An arginine in a loop near the N-terminus, just past a cluster of phenylalanines, is the landmark of this site on the target, a DUF1687-domain-containing protein from Dacrymycetaceae. The binder is a 70-residue minibinder with two helices. All structures and effects on binding here come from a structure prediction model, so treat them as plausible guesses rather than measurements.

Target sequence: MAFAFFRRRPNISIFHSPSVPASNEALQLLQKAVSEPYPPGKLPLDFDLEVIDSQPPTPDQISTIQNYLGSNASFGASPSFSADTNSPAAIHKAAIDSLDSVKWPIVVNWDDGQASIGSVQGVKDMLKTLSDKRGGGSKNGSS

Starting binder: SEEIRDMMNEPHVSKFKVNQMIDEVEAKLMDPGIGSRAREAYEALYASLERMHKALSARLAELKRMNAAQ

Predicted complex (target, then binder):
Amino acid sequence: MAFAFFRRRPNISIFHSPSVPASNEALQLLQKAVSEPYPPGKLPLDFDLEVIDSQPPTPDQISTIQNYLGSNASFGASPSFSADTNSPAAIHKAAIDSLDSVKWPIVVNWDDGQASIGSVQGVKDMLKTLSDKRGGGSKNGSS
Amino acid sequence: SEEIRDMMNEPHVSKFKVNQMIDEVEAKLMDPGIGSRAREAYEALYASLERMHKALSARLAELKRMNAAQ
């Protein structure tokens, strides 16, 4: 007799900038992964996607992302984004004051503790992790 | 009680940790070699983790409503 596991559906947010080509590519990958077979020959992935247009994470969200990534989280190249010397509130203010300095996109899987900052490859890795957790969805057997 | 209260102060991080524990317990419950006493213990743990997951999800929904009201 099989023990029934309750279904968990992760929440994924993308902090998106339409003027940044990498952010557009990341958004398209996420939208396709939830609506089309992913990878090809499999079912679509099962997650909730929230798109946040041209707004940085809030101070609380910055704090959470830093917990996920450790002290190496960098939301921008400026020293104003350094977690070593700036609070989450200061980082948020720096982002608001100069949106162009933010490393768009910022993509977060809140439930599984994954985040990708300014990286399309990071989004692809996140989607592969979700596909692998679905149980053999990415494996073809003999390799 | 005090552990639950601490978890509600950082509900995203706590939910992530609970999800990791659920993954580990699910893997144990899928192991055909697990003994019946161990299975019973893991099933009880799973039920507790499900309750914690629900509580953290409700807390996150509450926080989202509070932030939208600002």
């Amino acid at each position: 007799m099989a023990f029934a596991f309750f279904r968990r559906r992760p929440n994924i947010s993308i902090f998106h900038s339409p003027s940044v080509p990498a952010s557009n590519e990341a958004l398209q990958l996420l939208q396709k992964a939830v609506s089309e077979p992913y990878p090809p020959g499999k079912l679509p992935l099962d997650f909730d996607l929230e798109v946040i247009d041209s707004q940085p994470p809030t101070p609380d969200q910055i704090s959470t992302i830093q917990n996920y990534l450790g002290s190496n989280a960098s939301f921008g190249a400026s020293p104003s984004f350094s977690a070593d010397t700036n609070s989450p509130a200061a980082i948020h203010k720096a982002a608001i004051d100069s949106l162009d300095s933010v490393k768009w996109p910022i993509v977060v899987n809140w439930d599984d503790g994954q985040a990708s900052i300014g990286s399309v490859q990071g989004v692809k890795d996140m989607l592969k992790t979700l596909s692998d957790k679905r149980g053999g969805g990415s494996k073809n057997g003999s390799s | 009680s005090e552990e639950i209260r601490d978890m509600m102060n950082e509900p995203h991080v706590s939910k992530f940790k609970v999800n990791q524990m659920i993954d580990e317990v699910e893997a144990k419950l899928m192991d055909p070699g697990i003994g019946s006493r161990a299975r019973e213990a893991y099933e009880a743990l799973y039920a507790s983790l499900e309750r914690m997951h629900k509580a953290l999800s409700a807390r996150l929904a509450e926080l989202k409503r509070m932030n939208a009201a600002q």

At the outset, the binder's first helix lays His12, Lys15 and Phe16 against the target's Trp110 to Gly113 stretch, then runs past target Arg8. Both helices meet the target's Phe3, Phe5 and Phe6. Each mutant is made from the current lead, meaning the best binder so far, and compared with it.

The first mutant combines S36D and M52Q, at helix 2 positions with no steady target contact. It ranks better and becomes the current lead, so both edits carry forward. Neither new side chain settles on the target, and the contacts do not explain the gain.

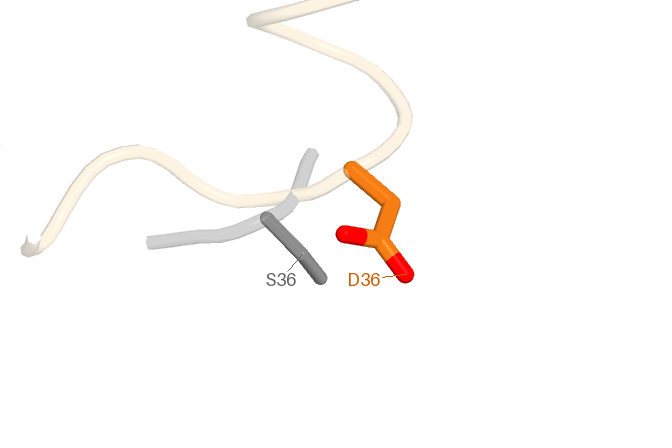
S36D, with no target residue near enough to draw; close-ups show the old side chain in gray, the new one in orange and target residues in blue. These views use one predicted model apiece and draw its polar contacts as dashes; a bond that most other predictions lack is treated as absent in the text.

K15N and M30F both change helix 1, where Lys15 forms a salt bridge with target Asp111 and Met30 rests on target Phe5. The calculation strongly disfavors the pair and cannot place the binder reliably. Losing the charge pair is a plausible cause, but this mutant cannot separate the two edits.

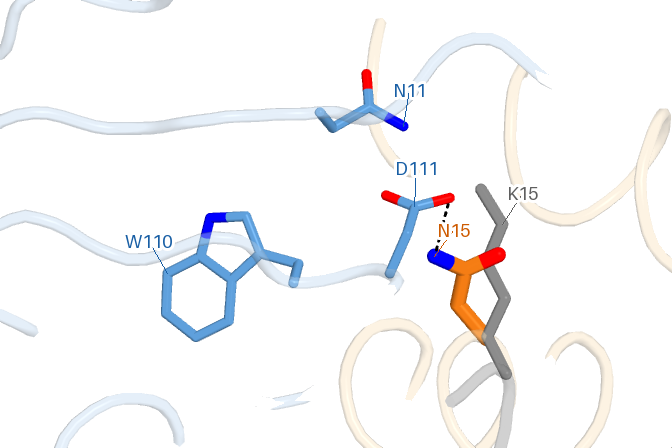
K15N beside target Asn11, Trp110 and Asp111.

E26F replaces a helix 1 glutamate that lies against target Phe5 and pairs with target Arg8. It ranks far worse. No dependable binding mode emerges, perhaps because a large, rigid ring does not fit this spot against the loop.

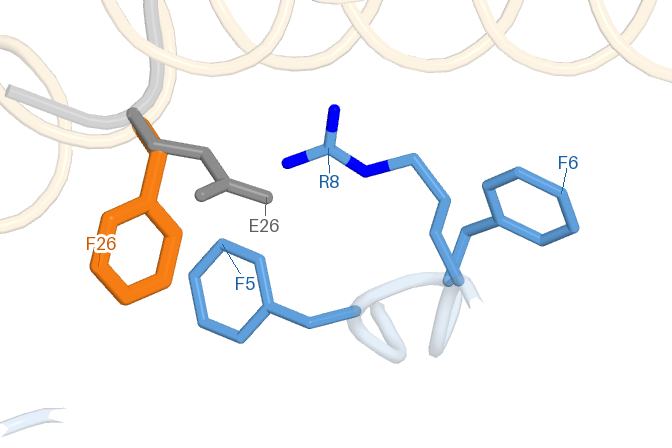
E26F with target Phe5, Phe6 and Arg8.

Also on helix 1, E10Y changes a residue with no steady partner, while D23W removes salt bridges to target Arg8 and Lys133. Together they are predicted to be highly deleterious, and the binder's position becomes uncertain. A bulky, neutral indole seems a poor match for two positive side chains, although Tyr10 may contribute.

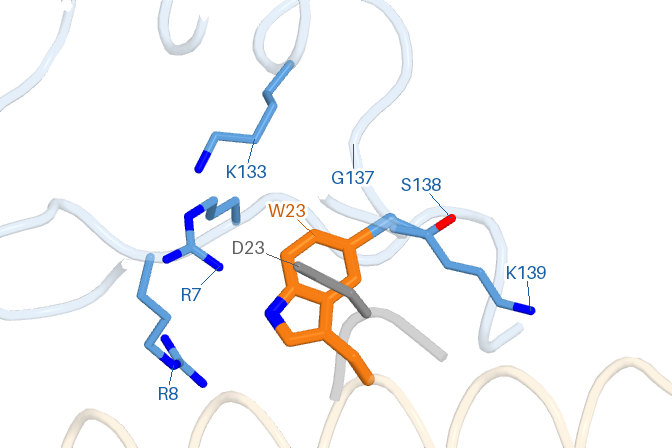
D23W among target residues including Arg7, Arg8, Lys133 and Lys139.

D6N comes with F16H. On helix 1, Asp6 has no lasting contact, whereas Phe16 nestles against target Tyr68, Asp111, Asp112 and Gly113. The modelled interaction gets weaker. Asn6 stays unengaged, and His16 hydrogen-bonds to the backbone of target Asp112 and still touches Gly113, but loses Tyr68 and Asp111. The smaller, more polar ring probably covers this patch less well, though its effect is not isolated.

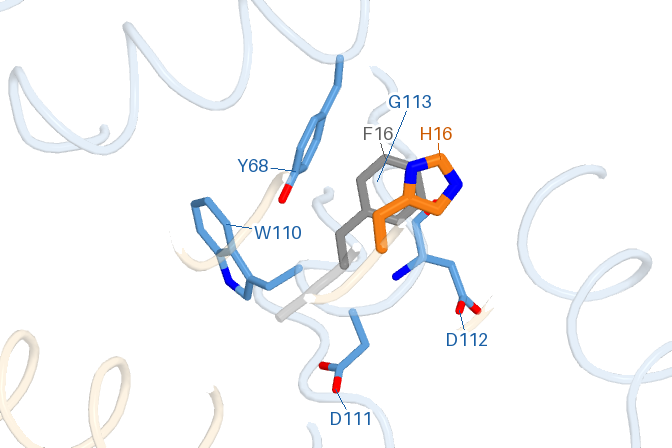
F16H against target Tyr68 and Trp110 through Gly113.

N19P alters the middle of helix 1, where Asn19 hydrogen-bonds to target Arg8 through both backbone and side chain, and also to the backbone of target Asp111. This is predicted to diminish binding sharply. The complex has no trustworthy arrangement, which makes sense for a residue that lacks the side-chain amide and tends to kink helices.

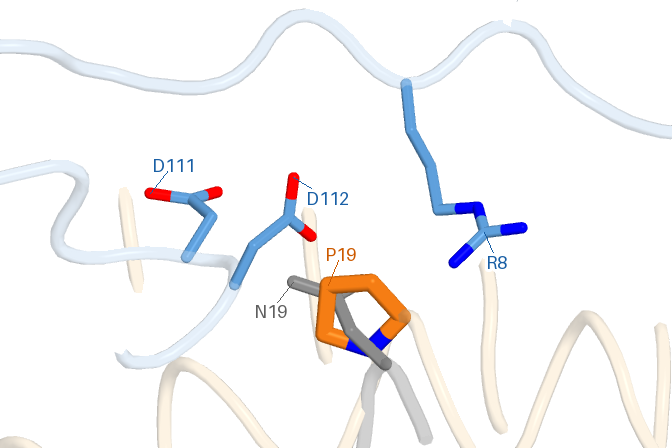
N19P, overlaid on the earlier pose, with target Arg8, Asp111 and Asp112.

E43D shortens a helix 2 side chain that leans on target Phe3. The mutant ranks worse. Asp43 has no steady contact; elsewhere, binder Asn19 gains a hydrogen bond to target Asp111 while binder Phe16 loses touch with that residue. Since the charge is unchanged, the likely problem is reach.

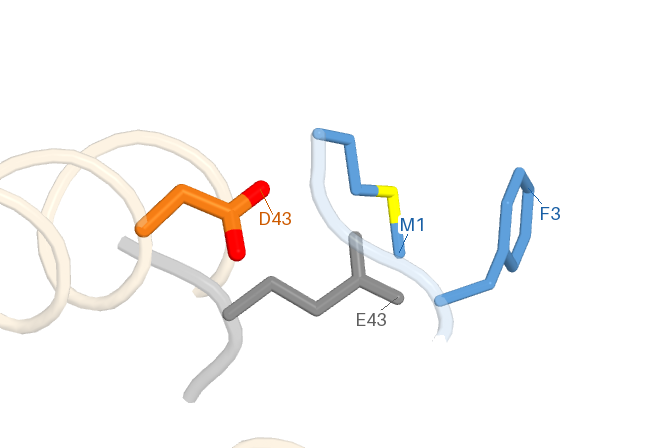
E43D near target Met1 and Phe3.

Binder Tyr46, one turn along, touches target Phe3, Phe5 and Phe6 and hydrogen-bonds to the Phe6 backbone. The edit Y46M is heavily disfavored by the calculation, leaving no well-defined complex. Methionine is hydrophobic, but presumably cannot replace a flat ring among aromatic neighbors, and it has no hydroxyl to offer the backbone.

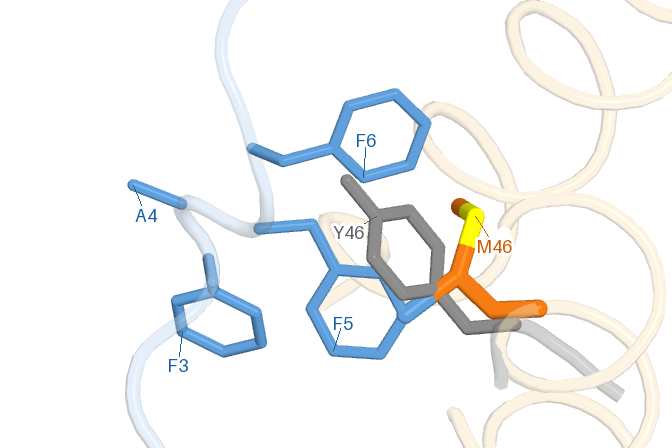
Y46M with target Phe3, Ala4, Phe5 and Phe6.

S1F and D6R change the binder's N-terminal tip and early helix 1, where neither original residue holds on to the target. The pair ranks far worse, and the model is unsure where the binder sits. The existing contacts offer no explanation.

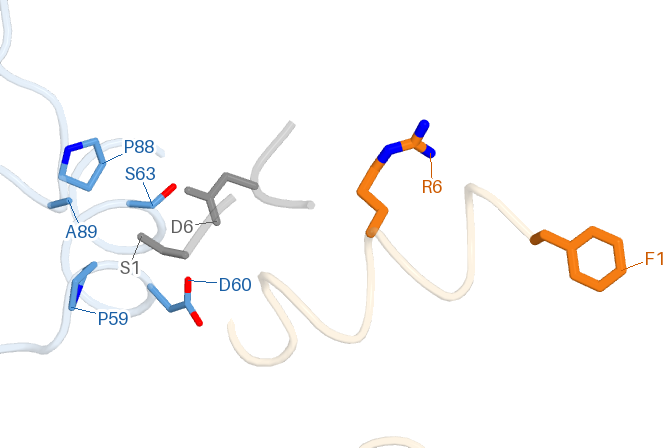
S1F and D6R, overlaid on the earlier pose, with target Pro59, Asp60, Ser63, Pro88 and Ala89.

N19K returns to the binder asparagine that links target Arg8 and Asp111. The modelled interaction gets much weaker, with no reliable placement. Lysine suits helices, but it is longer and brings positive charge toward the arginine. Taken with the proline result, this suggests that the position needs asparagine's compact hydrogen-bonding group.

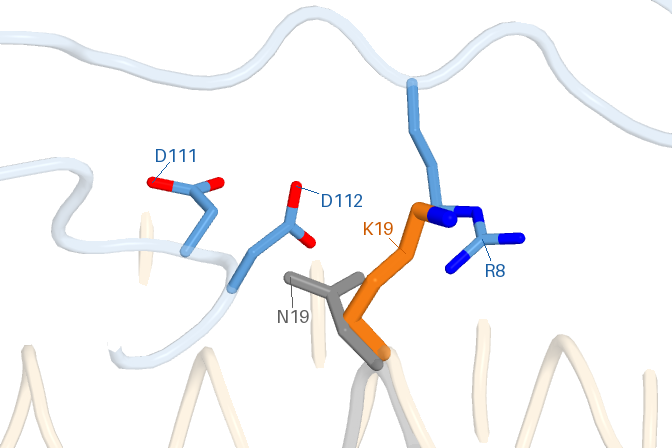
N19K, overlaid on the earlier pose, with target Arg8, Asp111 and Asp112.

I22W enlarges a helix 1 residue tucked against target Phe6 and Arg8. It is predicted to be strongly deleterious. The binder finds no convincing position, probably because the indole needs more room than the loop leaves.

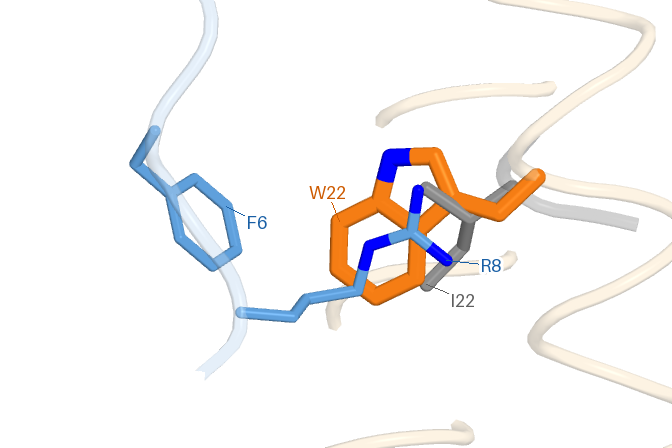
I22W next to target Phe6 and Arg8.

E26D takes one methylene out of the binder glutamate that contacts target Phe5 and Arg8. This is predicted to boost binding greatly, and the mutant becomes the current lead. Asp26 gives up target Phe5, keeps the Arg8 salt bridge and adds one to target Lys139. The binder also shifts, engaging the start of helix 1: its Glu2 hydrogen-bonds to target His92, and its Arg5 lies on target Ile52 and hydrogen-bonds to target Gln55. The shorter side chain may permit this new seating, so much of the gain could arise far from the edit.

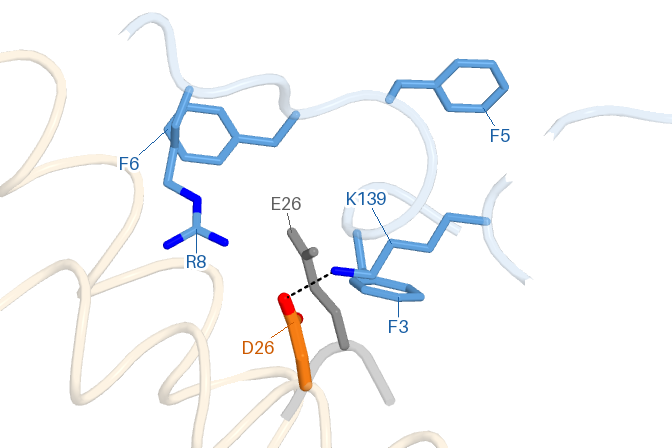
E26D with target Phe3, Phe5, Phe6, Arg8 and Lys139.

E2Q and E50L change one acid on each helix. Binder Glu2 now touches target Thr58 as well as His92, and binder Glu50 rests on target Phe6. The mutant ranks far worse. Gln2 keeps target Thr58 but loses the His92 hydrogen bond, and binder Arg5 gains one to target Gln61. Leu50 still meets target Phe6, but binder Tyr46 stops packing against that residue. Either loss could account for the drop.

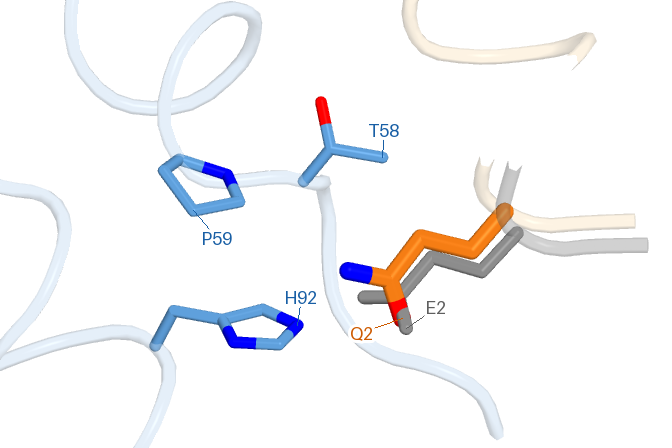
E2Q beside target Thr58, Pro59 and His92.

M30F now appears alone, at a helix 1 methionine that has no steady contact in the current lead. It is predicted to be roughly neutral and is not kept. Phe30 does reach target Phe5, so an added contact need not be an improvement. This also points toward K15N as the trouble in the earlier pair, although the binder's seating has changed since.

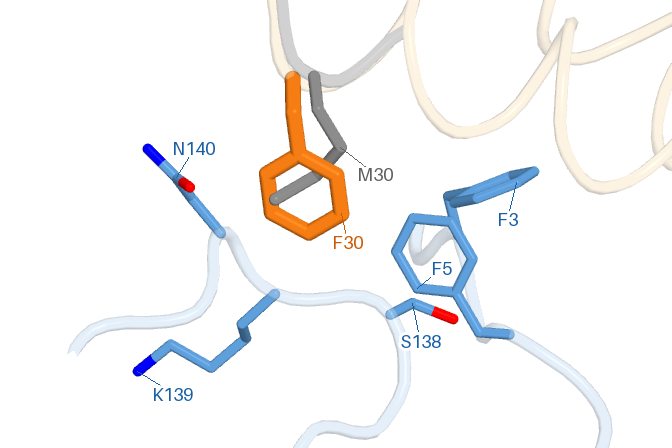
M30F with target Phe3, Phe5 and Ser138 through Asn140.

R5V and D6L put hydrophobic residues early in helix 1. Binder Arg5 contacts target Ile52 and Gln55, while binder Asp6 now hydrogen-bonds to target Thr58, close to the like charge of target Asp60. The calculation disfavors the pair by a wide margin and yields no credible docking. Any relief of charge repulsion seems outweighed by the lost polar contacts, though neither edit is tested alone.

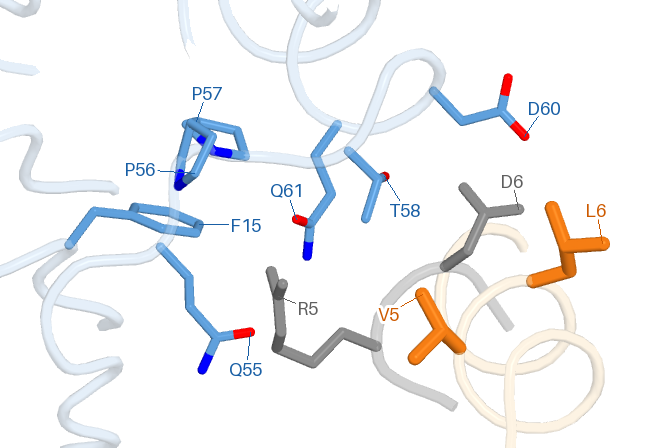
R5V and D6L, overlaid on the earlier pose, with target residues including Gln55, Thr58, Asp60 and Gln61.

E2K reverses the charge facing target Thr58 and His92, and F16P replaces the ring lying on target Tyr68 and Asp111 to Gly113. Predicted binding diminishes steeply. Lys2 disengages, while Pro16 keeps the same neighbors. The binder shifts, gaining contacts through its His12 and Asp23 but losing those of its Arg5 and the hydrogen bond from its Asp6 to target Thr58. Charge reversal, a proline-distorted helix, or both may pull the start of helix 1 away.

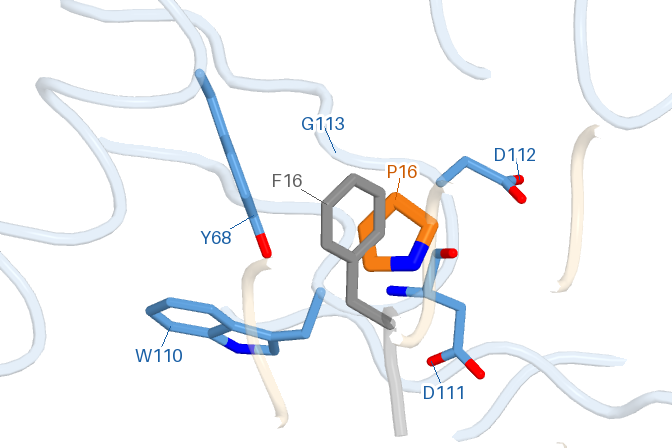
F16P against target Tyr68 and Trp110 through Gly113.

D26L swaps the binder aspartate paired with target Arg8 and Lys139 for an aliphatic residue. The modelled interaction gets stronger, and this mutant becomes the current lead. Leu26 trades those salt bridges for packing against target Phe5, while binder Asp23 still pairs with Arg8. Charge is evidently optional at position 26. Fit may matter more, since aspartate and leucine are similarly compact and branched, glutamate is longer and phenylalanine bulkier.

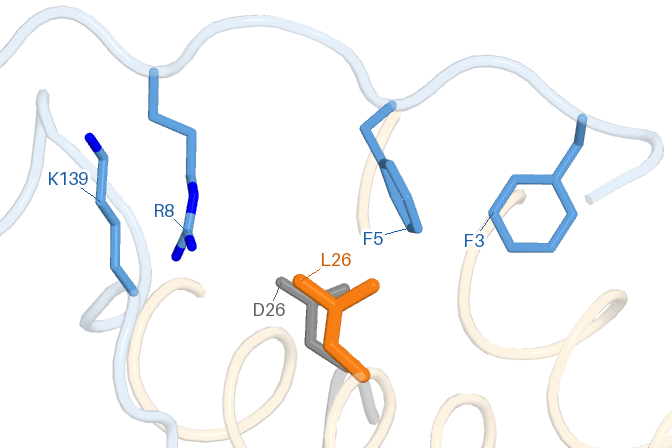
D26L with target Phe3, Phe5, Arg8 and Lys139.

That mutant is the best design overall. It carries E26L, S36D and M52Q relative to the start, ranks far better than the starting binder, and has a confidently predicted interface.

Final binder: SEEIRDMMNEPHVSKFKVNQMIDEVLAKLMDPGIGDRAREAYEALYASLERQHKALSARLAELKRMNAAQ

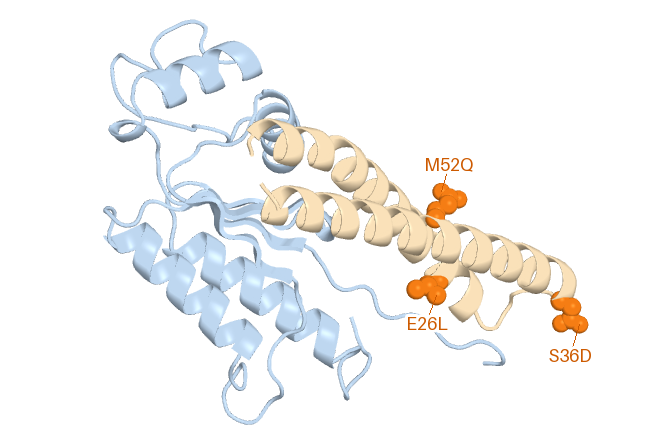
The final complex, with the target in pale blue, the binder in pale orange and the side chains changed from the start as orange spheres.

The predictions favor a binder that grips the target's N-terminal loop with closely fitted side chains. Against the target's phenylalanines, that means an aromatic hydrogen-bond donor at binder position 46, glutamate's reach at 43 and a compact residue at 26, with leucine the best of those tried. Around target Arg8, the favored binder residues are Asn19 for hydrogen bonds, Ile22 for modest bulk and probably Asp23 for charge.

Toward the start of helix 1, the evidence comes from paired edits and is less certain. It favors keeping binder Phe16 on target Tyr68, binder Lys15 opposite target Asp111, and the binder's polar Glu2, Arg5 and Asp6 facing target His92, Gln55 and Thr58, respectively. The predictions argue against large rings at binder positions 22 and 26, and probably 23, as well as proline within helix 1, lysine at 19, and edits that strip hydrogen bonds from the binder's N-terminal end.